The target was a bacterial DUF5615 domain-containing protein.

Target sequence: MRLLIDECLPQRVKFLFAEAGHDCQTVREAGLSGKENGELLAAADNKFDVLLTIDNNIRHQQSLAGRKIAILIIRPLSSDLEDIRPHVPEALRALRTIQPGQFVEVGIVP

Starting minibinder sequence: SSMAEREEILRRLRIMKSIAMREKGALDDIYDYLAAKGASPEVLRRVESIISVYISMILALRQLINAV

All structures and effects on binding were computed by a predictive model, not measured.

The first mutation, Q63F, replaced a glutamine on the binder's second helix that grazed target Asn56 and Asn57. It was predicted to make no real difference to binding, so the starting design remained the incumbent, the best design so far. Phe63 only brushed Asn57, suggesting that the position was too peripheral for an aromatic ring to bury much surface.

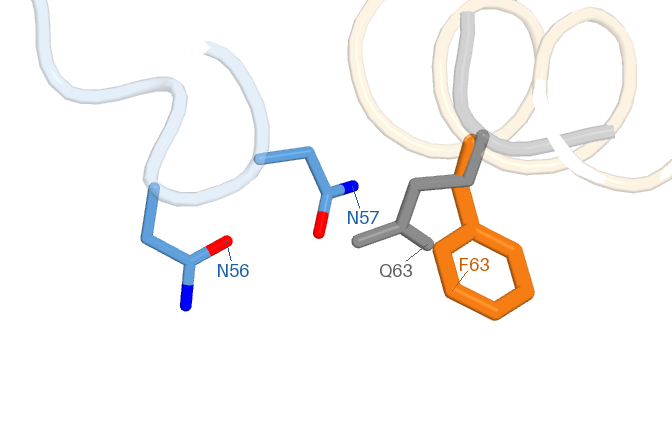
Q63F beside target Asn56 and Asn57, with the old side chain gray, the new one orange and target residues blue. Here and below, any dashes link polar atoms that lie close in one sampled model; the description keeps to bonds found in a majority of the models.

R14M/A26S altered the first helix, where Arg14 skimmed target Glu36 and Ala26 had no lasting contact. In the model, this mutant engaged the target about as strongly as the incumbent did and was set aside. Met14 still skimmed Glu36, and Ser26 found no partner. Binder Ser52 gained a hydrogen bond to the backbone of target Asp80, without evident benefit.

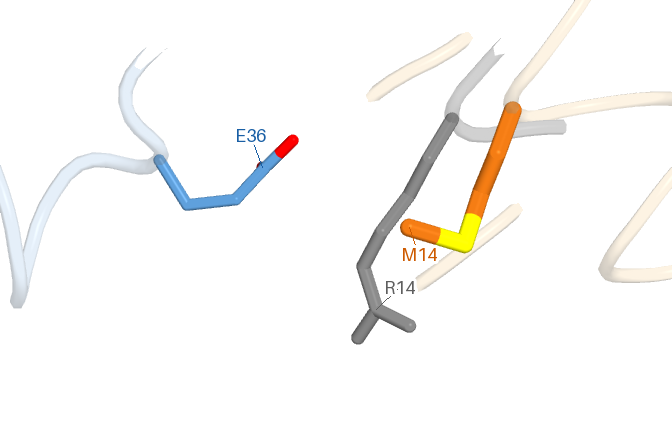
R14M beside target Glu36.

M21I changed a first-helix methionine that rested against target Glu7. With this mutation, predicted binding strengthened, and the mutant became the incumbent. Ile21 rested against the same glutamate, so the contacts did not explain the gain.

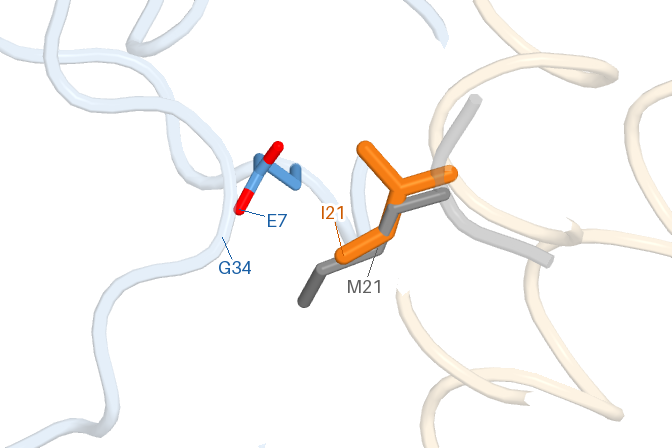
M21I with target Glu7 and Gly34.

Next came R62M, at a second-helix arginine that formed salt bridges with target Asp6 and Asp55 and lay against Cys8. Relative to the incumbent, computed affinity was lowered, and Arg62 stayed. Methionine touched Asp55 but made neither salt bridge. Binder Ser52 also lost its hydrogen bonds to target Ser79, and binder Ile55 its contact with target Leu9. The two aspartates probably needed a positive partner, which a neutral side chain could not supply.

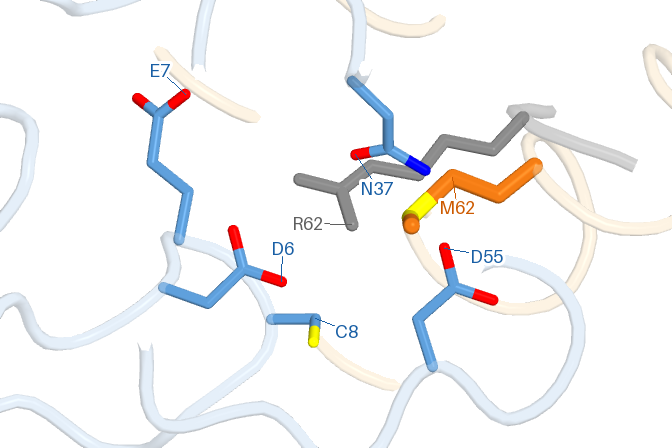
R62M with target Asp6, Cys8 and Asp55.

G25E added a side chain to the first helix, where glycine had hydrogen-bonded to target Arg28 through its backbone. Judged against the incumbent, the mutant's modelled hold was firmer, and G25E was carried forward with M21I. Glu25 kept the backbone bond, leaned against Arg28 and hydrogen-bonded to target Ser33. These additions apparently outweighed the nearby negative charge of target Glu7, and replacing a flexible glycine may also have steadied the helix.

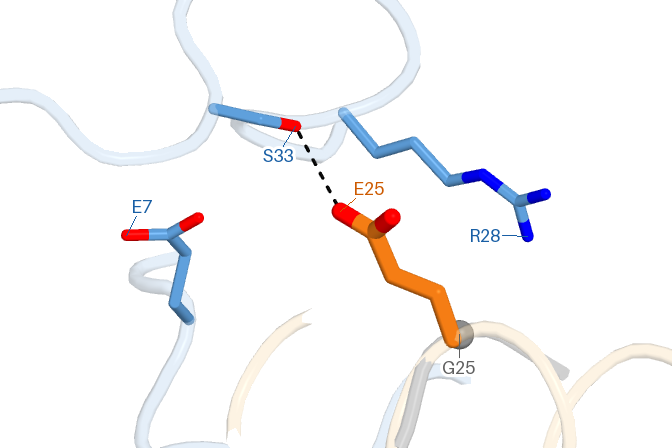
G25E among target Glu7, Arg28 and Ser33.

I21E revisited the first-helix residue lying against target Glu7. Its predicted effect on binding was neutral, and Ile21 was retained. Glu21 still lay against Glu7, which gained a salt bridge and a backbone hydrogen bond from binder Lys24 and contact with binder Glu25. Meanwhile, binder Lys17 lost its salt bridge to target Glu36. These changes may have cancelled, and position 21 evidently did not require a hydrophobic residue.

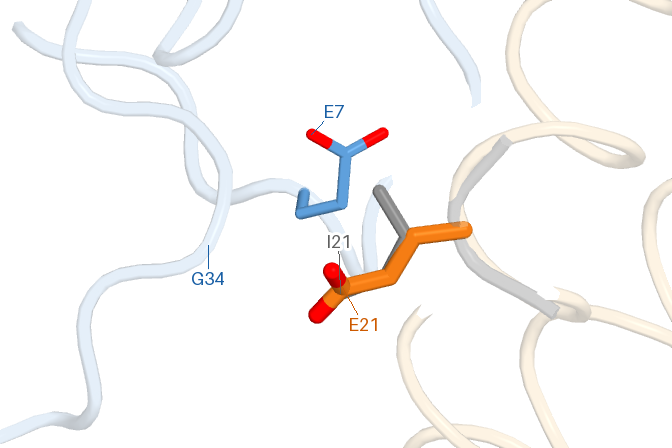
I21E with target Glu7 and Gly34.

I21Y/S52L changed that same neighbour of target Glu7 together with second-helix Ser52, which hydrogen-bonded to target Ser79 and the Asp80 backbone. The pair was predicted to impair binding severely and was discarded. Tyr21 touched target Glu7 and Gly34, while Leu52 met Ser79 and Asp80 without hydrogen bonds. Binder Ser56 also lost its bond to Ser79, and binder Ile55 parted from target Leu9. Disruption of the polar network was a plausible cause, although the bulky tyrosine could have contributed.

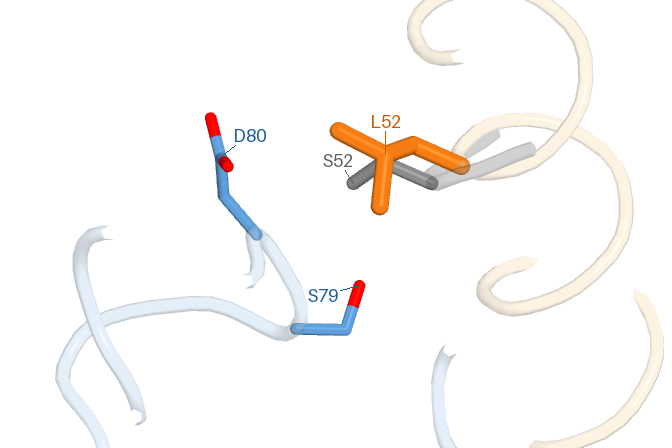
S52L beside target Ser79 and Asp80.

I55Y replaced a second-helix isoleucine nestled among target Cys8, Leu9, Pro10 and Ser79. In the model, the mutant engaged the target far less strongly than the incumbent did, so Ile55 stayed. Tyr55 kept Leu9 and Pro10 and hydrogen-bonded to the backbone of target Gln11, but left Cys8 and Ser79. Binder Lys24 lost its bond to Leu9, and binder Ser52 traded its bonds to Ser79 for one to target Asp80. The ring was probably too large for this site and disturbed the surrounding contacts.

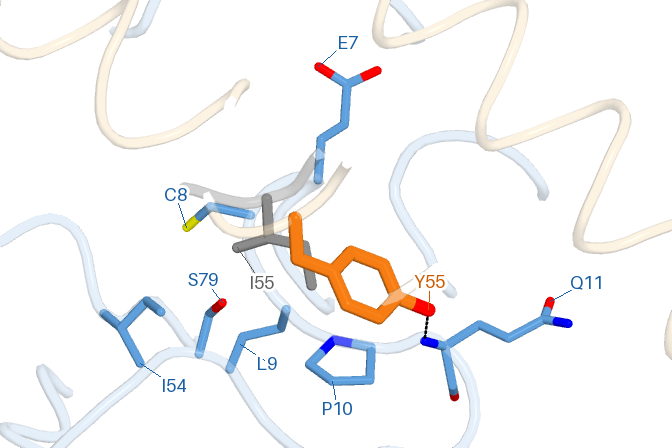
I55Y with target Cys8, Leu9, Pro10, Gln11 and Ser79.

Y31R/L59A involved both helices: Tyr31 lay against and hydrogen-bonded to target Arg12, while Leu59 covered target Cys8 and Asp55. When both mutations were applied, predicted binding weakened, and neither was kept. Arg31 still touched Arg12 but lost the hydrogen bond and brought like charges together, and Ala59 scarcely reached Cys8. Repulsion, lost packing or both could have been responsible.

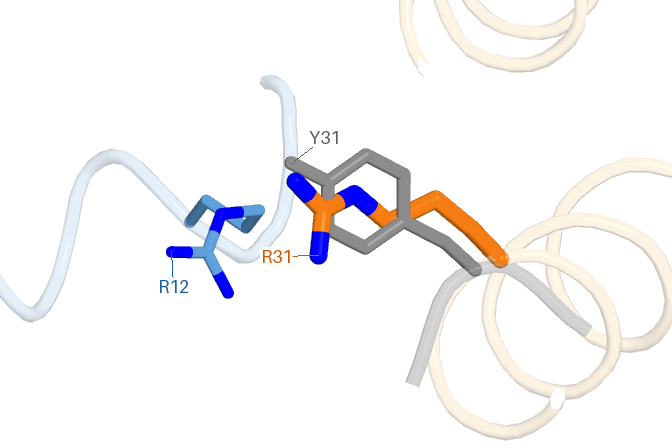
Y31R beside target Arg12.

N66P fell near the end of the second helix, where asparagine made glancing contact with target Gln61. Computed affinity was neither raised nor lowered, and the incumbent stood. Pro66 remained just as marginal, while binder Gln63 settled against target Asn57 and binder Ser52 lost its bond to the target's Asp80 backbone. Proline usually disrupts helices but was perhaps tolerated so close to the terminus.

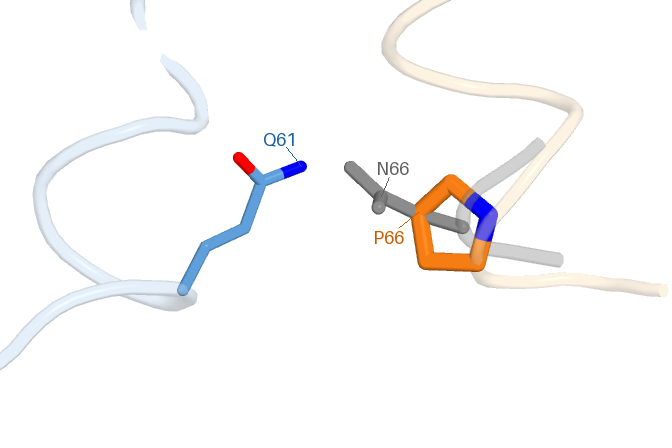
N66P beside target Gln61.

D28N exchanged a first-helix aspartate, which abutted target Gln11, for its neutral amide. Judged against the incumbent, the mutant's predicted hold was looser, and it was dropped. Asn28 still abutted Gln11, but binder Lys24 shifted its hydrogen bond from the backbone of target Leu9 to that of Glu7. Binder Glu25 moved away from the charge of Glu7 and lost its backbone bond to target Arg28. A negative charge at binder position 28 may have helped to orient these neighbours.

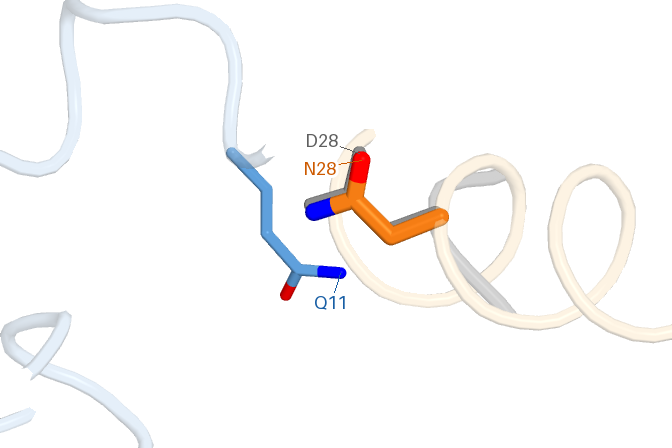
D28N beside target Gln11.

K24H replaced the first-helix lysine that hydrogen-bonded to the backbone of target Leu9. Its computed effect on binding was unfavorable, and Lys24 remained. His24 bonded to the backbone of target Glu7 instead. Being shorter and mostly uncharged, histidine probably could not reproduce the lysine's interaction with Leu9.

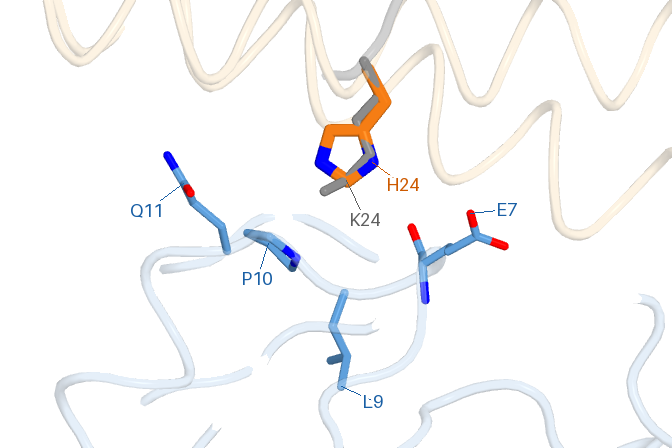
K24H with target Glu7, Leu9, Pro10 and Gln11.

E48V changed a second-helix glutamate that formed a salt bridge with target Arg12. It was predicted to leave binding much as it was and was not adopted. Val48 only brushed target Asp80 and Leu81. Binder Lys24 and Asp28 gained bonds to the target backbone at Glu7 and Gln11, respectively, while binder Glu25 lost its bonds to target Arg28 and Ser33. The salt bridge seemed dispensable, though the new bonds may have masked its loss.

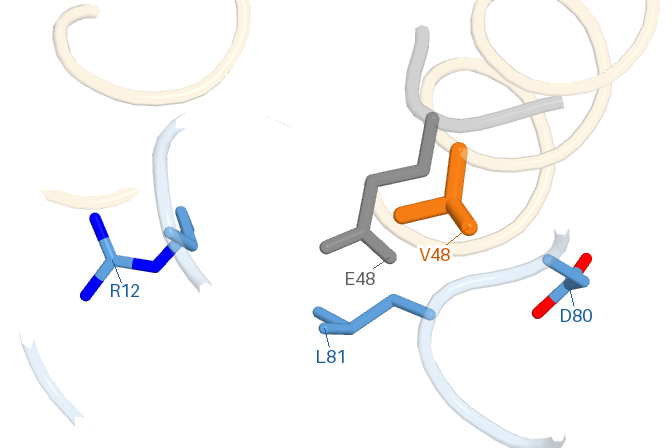
E48V with target Arg12, Asp80 and Leu81.

D29E lengthened a first-helix aspartate that was salt-bridged to target Arg28. As modelled, this mutant engaged the target less strongly than the incumbent did and was rejected. Glu29 preserved the bridge, but binder Glu25 lost its hydrogen bonds to target Arg28 and Ser33. The same bonds had vanished in E48V without a net penalty, so their loss was at most a partial explanation.

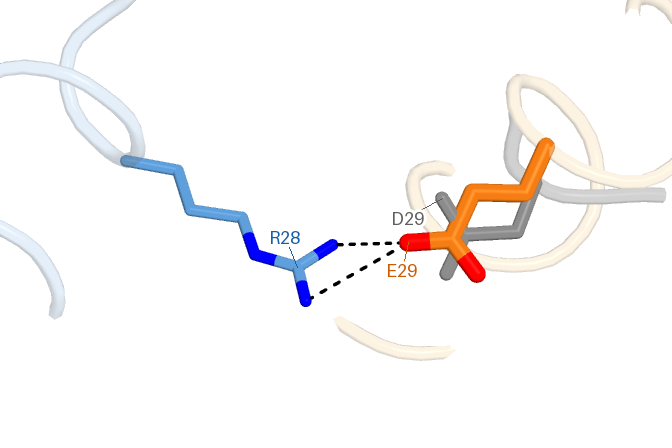
D29E beside target Arg28.

D28E/S56G altered first-helix Asp28, which abutted target Gln11, and second-helix Ser56, which hydrogen-bonded to target Ser79. When the pair was applied, predicted binding strengthened, and this mutant became the incumbent. Glu28 stayed against Gln11 and added a hydrogen bond to its backbone, binder Lys24 gained one to the backbone of target Glu7, and Gly56 hardly reached Ser79. Glutamate plausibly offered extra reach while preserving the charge, but neither mutation was tested alone, so neither could be given the credit.

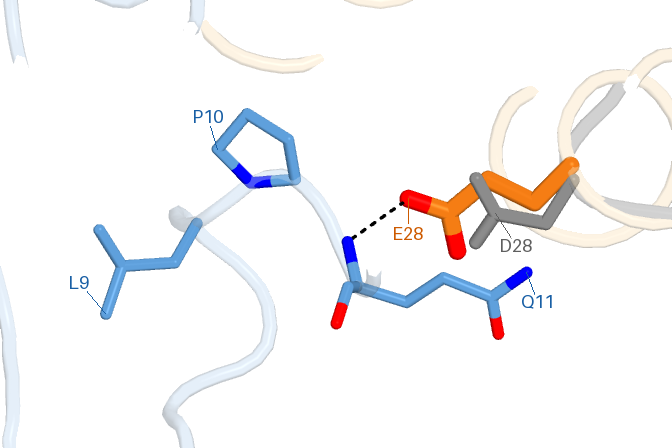
D28E with target Leu9, Pro10 and Gln11.

R6K changed an arginine early in the first helix that had no persistent contact with the target. Relative to the incumbent, expected affinity was essentially unchanged, and Arg6 was kept. Lys6 found no partner either, as seemed reasonable for a conservative change away from the interface.

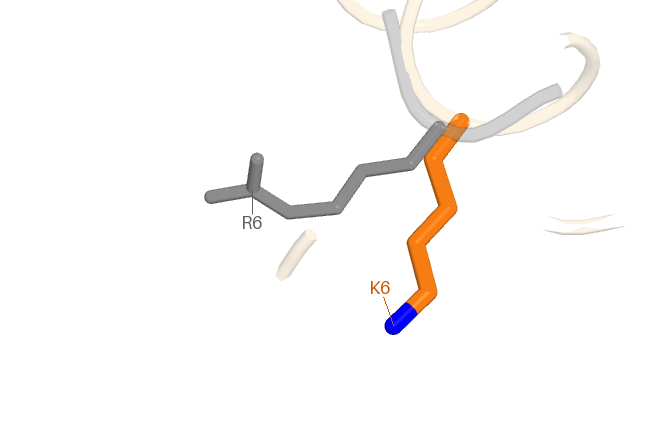
R6K, with no target residue near enough to be drawn.

The best design overall was M21I/G25E/D28E/S56G. It was predicted to bind far better than the starting design, and its interface was modelled with confidence.

Final sequence: SSMAEREEILRRLRIMKSIAIREKEALEDIYDYLAAKGASPEVLRRVESIISVYIGMILALRQLINAV

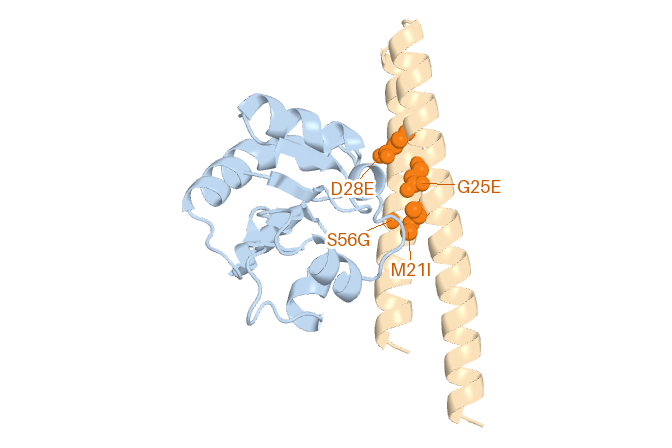
The final complex, with the target pale blue, the binder pale orange and the side chains that differ from the start as orange spheres.

On the binder's second helix, the predictions favored aliphatic packing flanked by polar anchors. Ile55 fitted against target Cys8, Leu9 and Pro10, and Leu59 against target Cys8, Ile54 and Asp55. On one side, positively charged Arg62 paired with target Asp6 and Asp55; on the other, small, polar Ser52 bonded to target Ser79 and Asp80. The case for Ser52 and Leu59 rested on double mutants.

On the first helix, the predictions favored isoleucine or glutamate over methionine at position 21, and a lysine at 24 to reach the target backbone. Acidic side chains suited the next stretch: Glu25 and the shorter Asp29 at target Arg28, and Glu28, introduced together with Gly56, at target Gln11. Binder Tyr31 supplied an uncharged partner for target Arg12. The substitutions tried at binder positions 6, 14, 26, 48, 63 and 66 mattered little.

The changes to avoid, by these predictions, were a bulky ring at 55, loss of charge at 28 or 62, histidine at 24 and a longer acid at 29, along with the combinations I21Y/S52L and Y31R/L59A.